# Designing a minibinder for an Ignavibacteria response regulatory domain-containing protein

Target sequence: MKVLIADDNKNVRELIKKILLNAQMKVELLEAIDGEDAISIFQKKRPDLVLMDIVMTPIDGLVATRKIISMNPQAKIIIVSQYPEEEYKREAFACGAIEYFNKENLSAIPSIIKKYIQTQ

Starting binder: PSKDSLNNLDENLYRALRHFFKKYPGYSPEAREYMFKRARESAIKLVEKGEPNYVELFKEELKSLGIPPRFFRYPVKVIMDFKMLYKLEQ

Modelled complex:
Amino acid sequence: MKVLIADDNKNVRELIKKILLNAQMKVELLEAIDGEDAISIFQKKRPDLVLMDIVMTPIDGLVATRKIISMNPQAKIIIVSQYPEEEYKREAFACGAIEYFNKENLSAIPSIIKKYIQTQ
Amino acid sequence: PSKDSLNNLDENLYRALRHFFKKYPGYSPEAREYMFKRARESAIKLVEKGEPNYVELFKEELKSLGIPPRFFRYPVKVIMDFKMLYKLEQ
């Protein structure tokens, strides 16, 4: 089970990893620092799930999501964002994301992952 | 805020503002440092004081520094992440 964490903020990525380790999730963790990196790693490693932040440079997470889905329609991408605005949520689903997750609630991320992967 | 949280803020904020300076290269090193310090101090103050409108207040600071709204996206993400991480440290 491979999970890709895409966010340009190192401490956010470390927090997500810590939360998953503390929940004893048996997952291989991959990291991307922007949308371009996320696309490249997805093509090379084929993660089972992607946790994708929106605001990254030079390629943002919504652009990356659309590109990954266009090439891999079965990809499972969860947008992880602090933006509560309904417009961003609708755009995320329009890009092919399967979930929109509020970054303020990261402690619940193991439960969201379990919905989309087989657990032991 | 912890030293680690402040270092993380500094790294991300500097990267966000470098994006603006890449598009507007006419700022001297001294002007860039001043703008960074002003934005940094504003972010720390707004988050520590728990200002409920901290995003809008931070945008006003960026605007006063001469940064146009089309460049707010990256520094706004930075202060939102900083607030989330700061809150978890409390």

Nothing here is measured in the laboratory: all structures and effects on binding are computed predictions.

## Mutant 1: D81N and L85R

In the starting binder, our baseline, both residues lie on helix 4. D81 forms a salt bridge with target K103, hydrogen-bonds to Q82 and touches V12, while L85 rests against target N11.

Predicted affinity is much lower, and no reliable binding arrangement emerges. Asparagine cannot form the salt bridge, and arginine puts a long, charged chain in leucine's place; either could be responsible.

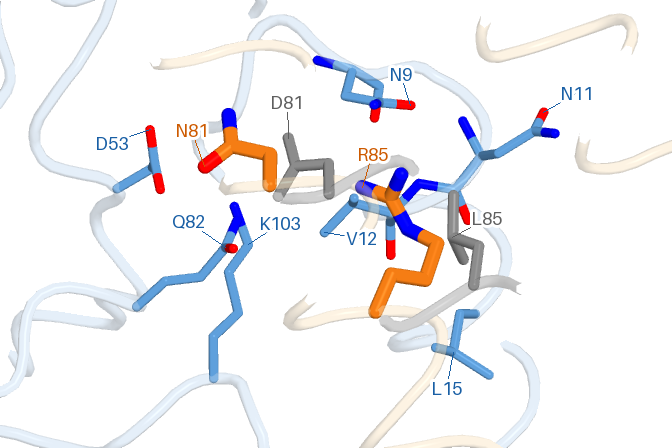
D81N and L85R overlaid on the baseline pose near target N11, V12, Q82 and K103, with old side chains gray, new ones orange and target residues blue. Throughout, dashed lines are the polar contacts of just the one model drawn; the text goes by what most predictions agree on, which may be fewer bonds.

## Mutant 2: L85Q and K87V

Binder L85 leans on target N11, whereas K87, also on helix 4, has no lasting contact.

The modelled interaction gets much weaker, leaving the binder's placement uncertain. Glutamine may be too polar to replace leucine, although valine, which favors helices less than lysine does, could also contribute.

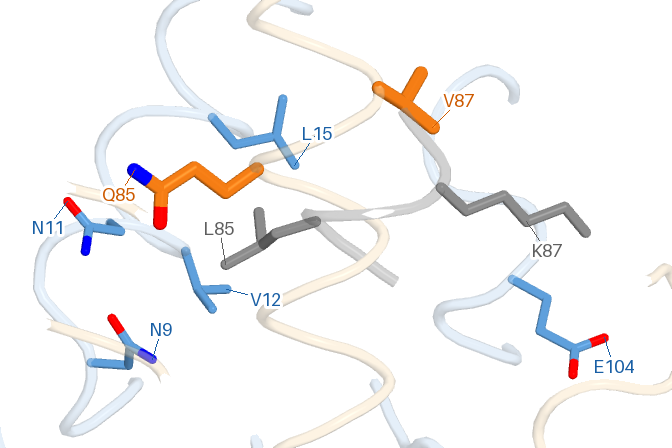
L85Q and K87V beside target N11, L15 and E104.

## Mutant 3: R73Q and D81E

On helix 4, R73 lies against target V55 and pairs with D60. Binder D81 pairs with target K103, near the like-charged D7.

Predicted affinity decreases. Q73 keeps V55 and hydrogen-bonds to target Y83 and Y88, but loses the D60 salt bridge. E81 retains K103 and reaches target N9, yet loses the Q82 hydrogen bond and now approaches D8 and D53 as well as D7. Lost attraction and added repulsion probably outweigh the gains.

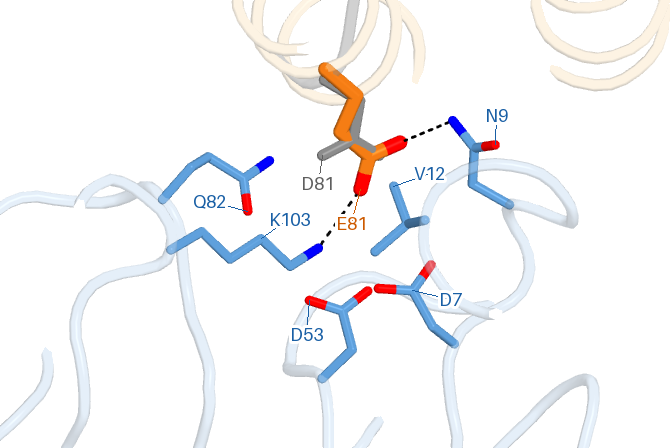
D81E among target D7, N9, D53 and K103.

## Mutant 4: M84Q and K87H

M84, on helix 4, nestles against target K103 and L106. Binder K87 makes no persistent contact.

The result is a large decrease in predicted affinity, with no dependable pose. Leucine and the hydrocarbon stem of lysine offer a nonpolar surface that may suit glutamine poorly, though K87H could share the blame.

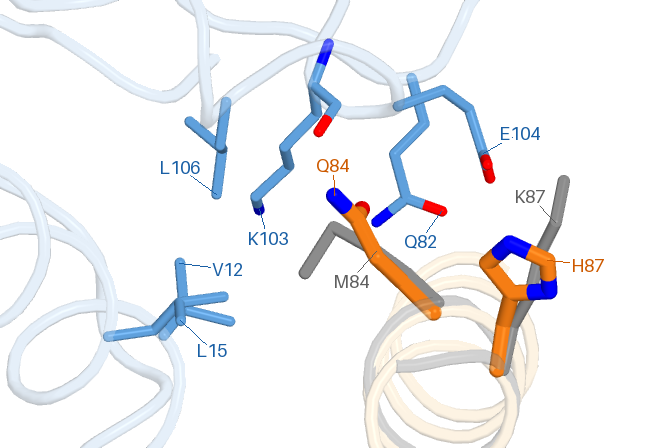
M84Q and K87H overlaid on the baseline pose near target K103, E104 and L106.

## Mutant 5: R15Y and D81W

From helix 1, R15 holds target D8 through a salt bridge and a hydrogen bond to its backbone. Binder D81 sits by target V12, Q82 and K103.

Predicted affinity is far lower, and the complex cannot be modelled with confidence. Both substitutions remove a charge that complements the target, and tryptophan may also be too bulky for aspartate's place.

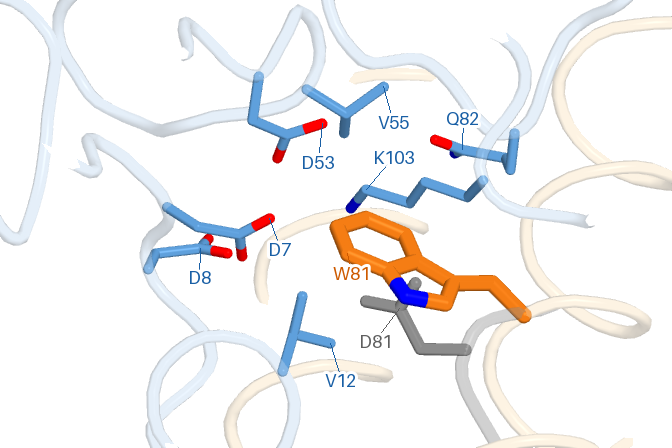
D81W with target D7, V12, Q82 and K103.

## Mutant 6: Y74M and K77H

Y74, on helix 4, covers target V55 and T57. One turn along, K77 forms salt bridges with target D7, D8 and D53 and hydrogen-bonds to the V55 backbone.

The modelled interaction becomes far weaker, with no convincing pose. Histidine, shorter and mostly neutral, is probably a poor partner for clustered aspartates. Losing the tyrosine ring may add to the cost.

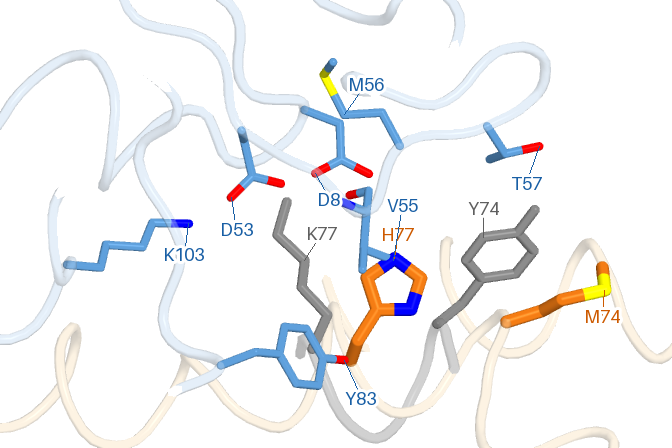
Y74M and K77H overlaid on the baseline pose near target D8, D53, V55 and T57.

## Mutant 7: D4N and M80K

D4, on helix 1, hydrogen-bonds to target N11. M80, on helix 4, lies across target Q82 and Y83.

Predicted affinity decreases sharply, and the binding mode is unresolved. Asparagine can still form hydrogen bonds, so suspicion falls more on lysine, which brings a charge to a packing site. The pair does not separate these effects.

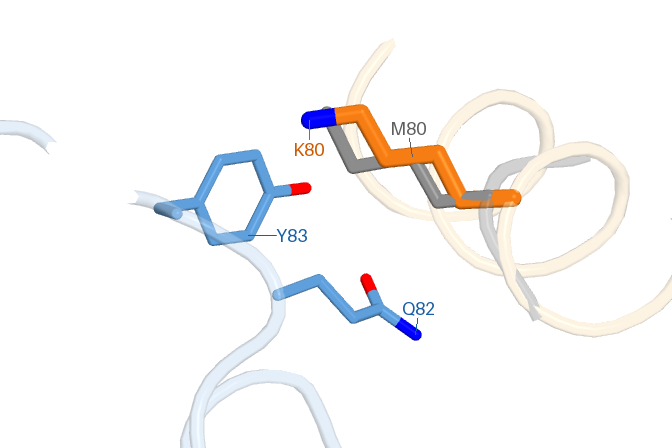
M80K beside target Q82 and Y83.

## Mutant 8: R73S and M84Q

Binder R73 contacts target V55 and D60, while binder M84 meets target K103 and L106.

This mutant has much lower predicted affinity and no trustworthy pose. Serine has neither arginine's reach nor its charge, and glutamine again makes position 84 polar, so both ends of this stretch of helix may lose their hold.

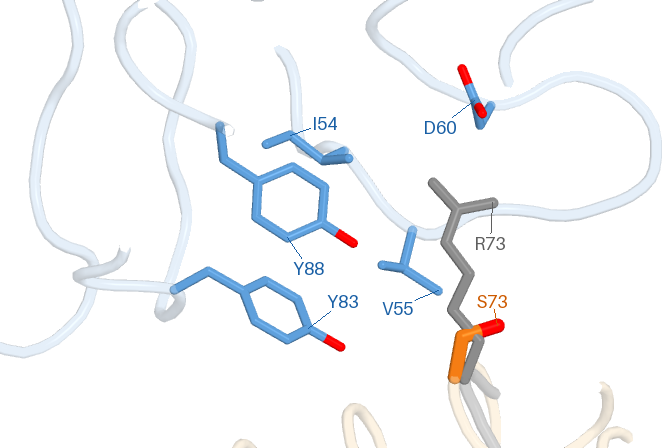
R73S overlaid on the baseline pose near target V55, D60, Y83 and Y88.

## Mutant 9: R15Y and M80L

Binder R15 pairs with target D8, and binder M80 rests on target Q82 and Y83.

The modelled interaction gets considerably weaker. L80 keeps methionine's partners, but Y15 gives up D8 and only grazes target T57, which binder H19 now also contacts. The lost salt bridge is the likelier cause, although leucine's different shape may matter too.

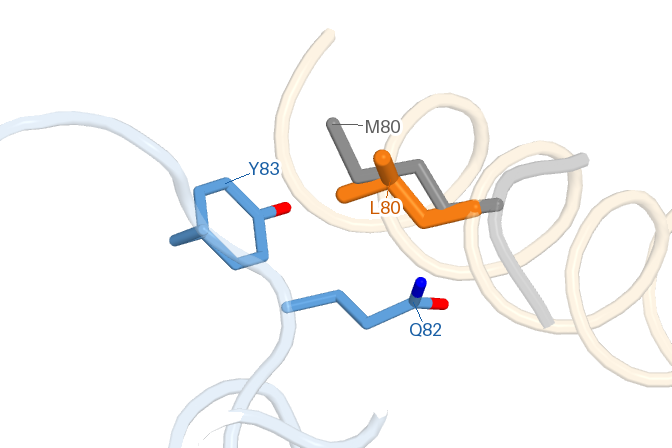
M80L next to target Q82 and Y83.

## Mutant 10: H19F and M84L

H19, on helix 1, has no regular partner on the target. Binder M84 touches target K103 and L106.

Predicted affinity increases, and this mutant becomes the baseline, carrying both substitutions forward. F19 makes no consistent contact here, L84 keeps K103 but not L106, and binder K77 loses its hydrogen bond to the target V55 backbone. These contacts do not explain the gain. Leucine does keep position 84 nonpolar, and either substitution might steady the binder's fold.

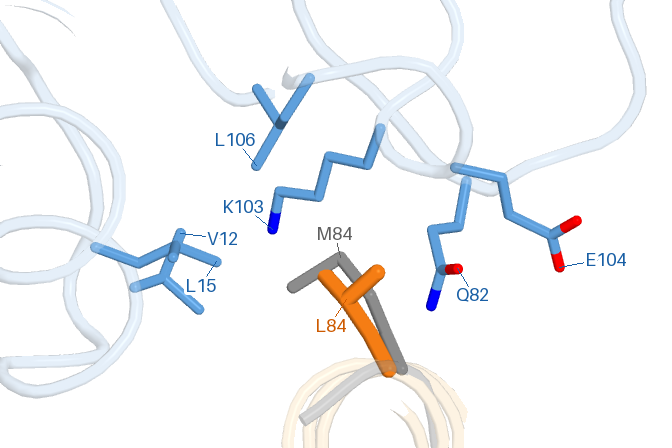
M84L near target K103, E104 and L106.

## Mutant 11: R73K and L85K

In the new baseline, R73 contacts target V55 and D60 and also hydrogen-bonds to Y88 and, through a backbone interaction, Y83. Binder L85 still meets target N11.

Predicted affinity is much lower, and the model finds no secure placement. Lysine preserves the charge at 73 but lacks arginine's broad hydrogen-bonding group, while at 85 it adds charge to a packing site. Both are plausible costs.

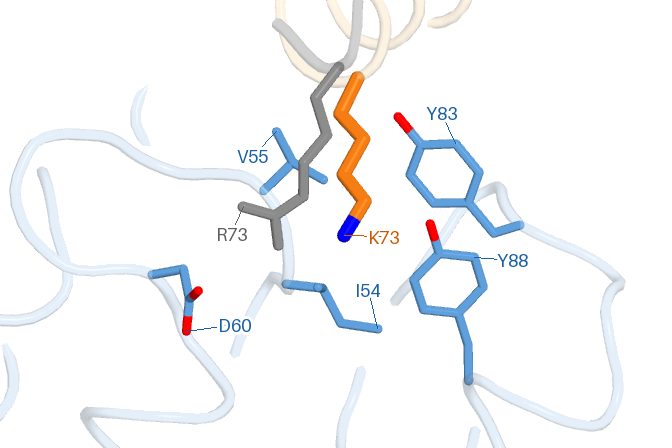
R73K among target V55, D60, Y83 and Y88.

## Mutant 12: A31E and V76L

A31, on helix 2, makes no sustained contact with the target. V76, on helix 4, sits against target Y83.

The modelled interaction gets stronger, so both substitutions join H19F and M84L in the baseline. E31 does not engage the target and L76 merely brushes Y83, so direct contacts offer no explanation. Leucine favors helices more than valine does and may stabilize helix 4, but its share of the gain is unknown.

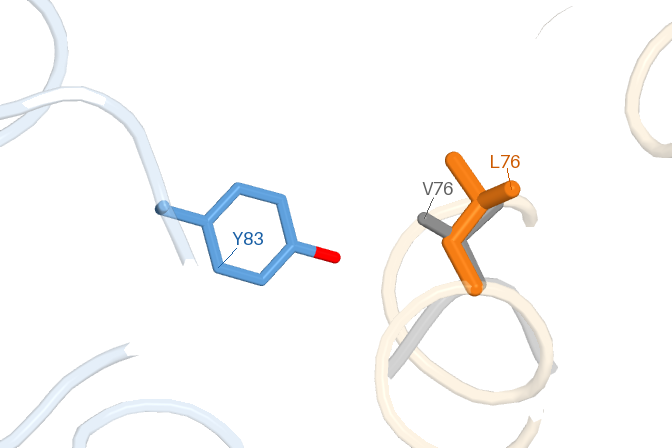
V76L beside target Y83.

## Mutant 13: L84K and L85F

These adjacent binder leucines touch target K103 and N11, respectively.

Predicted affinity decreases greatly, and no pose is well supported. K84 would place a positive charge next to target K103, and the rigid ring of F85 may not fit where leucine does.

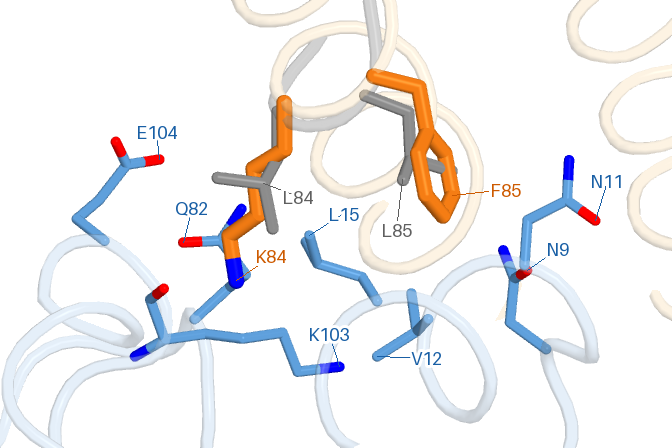
L84K and L85F overlaid on the baseline pose near target N11, L15 and K103.

## Mutant 14: D81M and L85I

Binder D81 retains its salt bridge to target K103 and its contact with V12. Binder L85 lies against target N11.

A much weaker modelled interaction results, with the pose in doubt. Methionine might suit V12 but cannot balance the charge of K103. Isoleucine branches closer to the backbone than leucine, so even this modest substitution may disturb the helix.

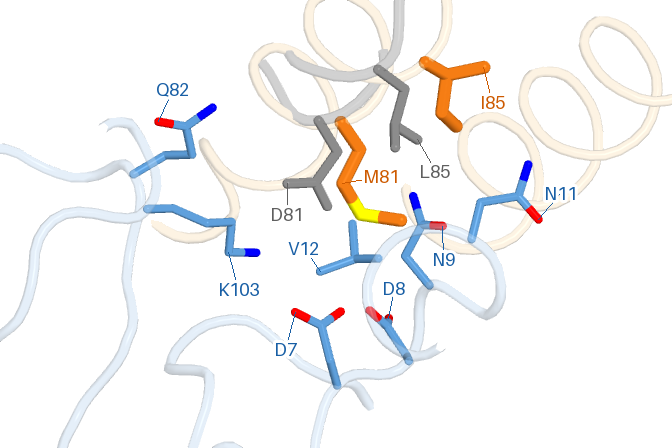
D81M and L85I overlaid on the baseline pose near target N11, V12 and K103.

## Mutant 15: L76G and D81S

Binder L76 skims target Y83, and binder D81 pairs with target K103.

Predicted affinity is far below that of the baseline, and the binder's position is unsettled. Serine removes the salt bridge, while glycine probably loosens the main binding helix.

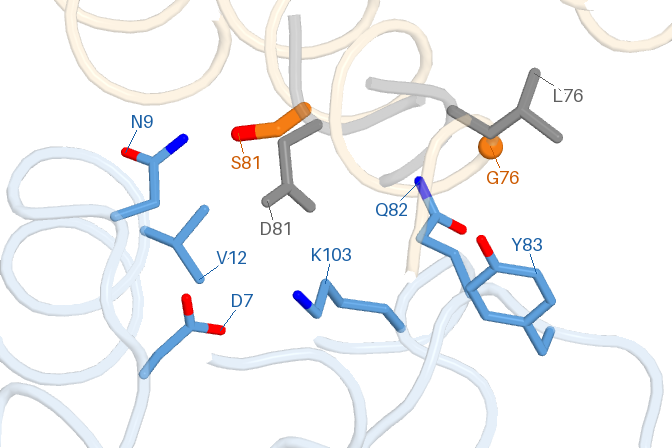
L76G and D81S overlaid on the baseline pose near target V12, Y83 and K103.

## Mutant 16: Y74K and K77V

Binder Y74 rests on target V55 and T57, while binder K77 engages target D7, D8 and D53.

The modelled interaction gets markedly weaker. K74 pairs with D8 and contacts V55, including its backbone, but V77 only touches target V55 and Y83, leaving D7 and D53 without their lysine. Binder D81 regains its hydrogen bond to target Q82, yet binder N12 and R15 lose contacts with target N9 and D8. A lysine one turn away apparently cannot replace one that reaches the whole acidic cluster.

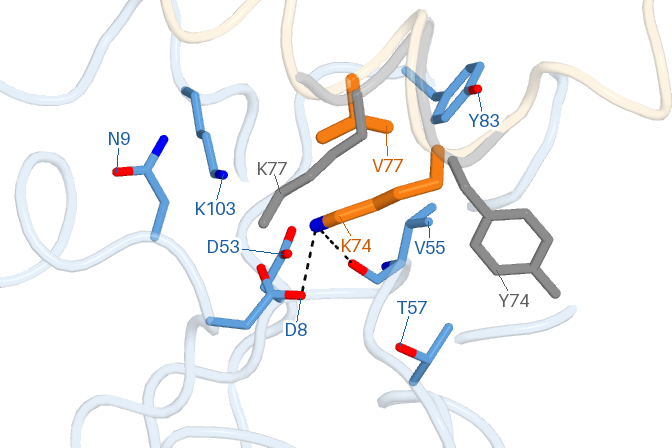
Y74K and K77V among target D8, D53, V55 and T57.

## Mutant 17: L76I and M80V

Binder L76 lightly contacts target Y83. Binder M80 lies on target Q82 and Y83, with a backbone hydrogen bond to Q82.

Predicted affinity decreases steeply, and no clear pose appears. Both new side chains branch near the backbone, which may strain the helix, and valine lacks methionine's reach.

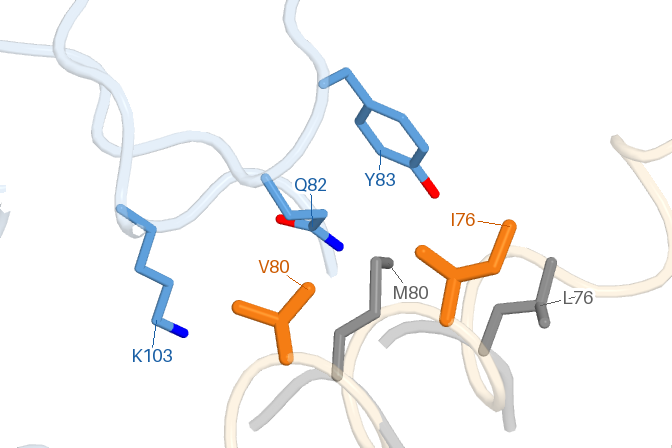
L76I and M80V near target Q82, Y83 and K103.

## Mutant 18: Y74L and M80H

Binder Y74 spans target V55 and T57, and binder M80 spans target Q82 and Y83.

Predicted affinity is substantially lower. L74 keeps only T57. H80 leaves Y83, touching target Q82 and K103 and hydrogen-bonding to E104. Binder L84 loses its contact with K103, binder R15 and R73 lose some of theirs, and binder D81 nears the like-charged target D8. The spread of these changes suggests that the helix shifts into a poorer fit.

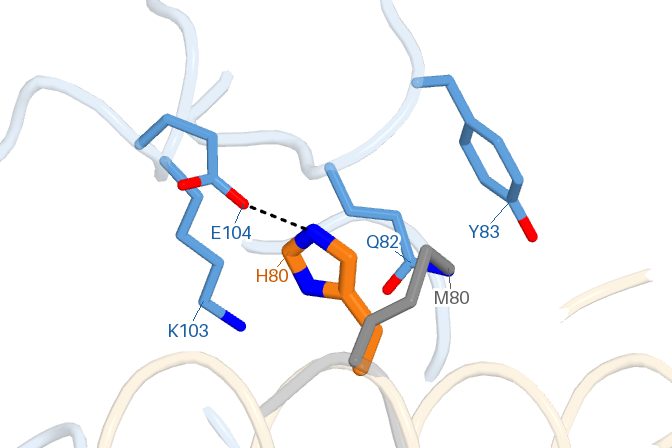
M80H with target Q82, Y83, K103 and E104.

## What the target asks of a binder

The best design is mutant 12, which carries H19F, A31E, V76L and M84L. Its predicted affinity is much higher than that of the starting binder, and its interface is modelled with confidence.

Final binder: PSKDSLNNLDENLYRALRFFFKKYPGYSPEEREYMFKRARESAIKLVEKGEPNYVELFKEELKSLGIPPRFFRYPLKVIMDFKLLYKLEQ

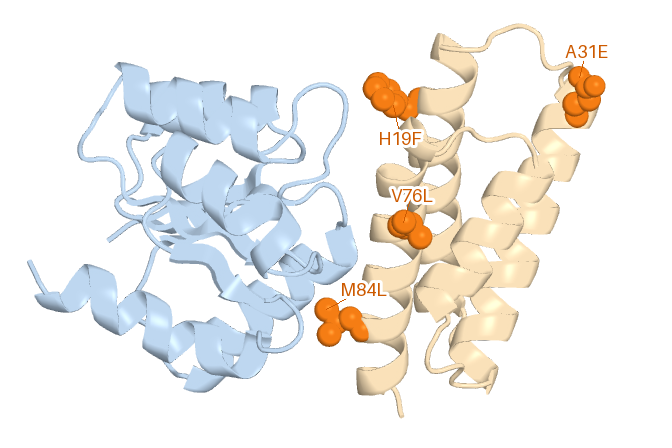
The whole final complex, with the target pale blue, the binder pale orange and side chains that differ from the start as orange spheres.

The predictions favor precisely placed charges, mostly on helix 4. Binder K77 serves the target's D7, D8 and D53 cluster, R73 reaches target D60, and R15 approaches target D8 from helix 1. Binder D81 supplies a short acidic partner for target K103; glutamate keeps that pairing but seems to crowd the target's aspartates.

Around these charges, the predictions favor nonpolar packing: binder Y74 on target V55 and T57, M80 on Q82 and Y83, L84 on K103, L85 on N11 and L88 on L15. Helix 1 adds hydrogen bonds from D4 and N8 to target N11 and N9, respectively, and in the final model binder F19 rests on target T57. The gains accompany substitutions that leave the charged pairs intact and may act through the binder's fold.

Because substitutions always come in pairs, each position's role remains an inference. On that evidence, the predictions argue against removing or moving the paired charges, putting polar or charged side chains at binder positions 80, 84 and 85, and introducing glycine, valine or isoleucine along the binding stretch of helix 4.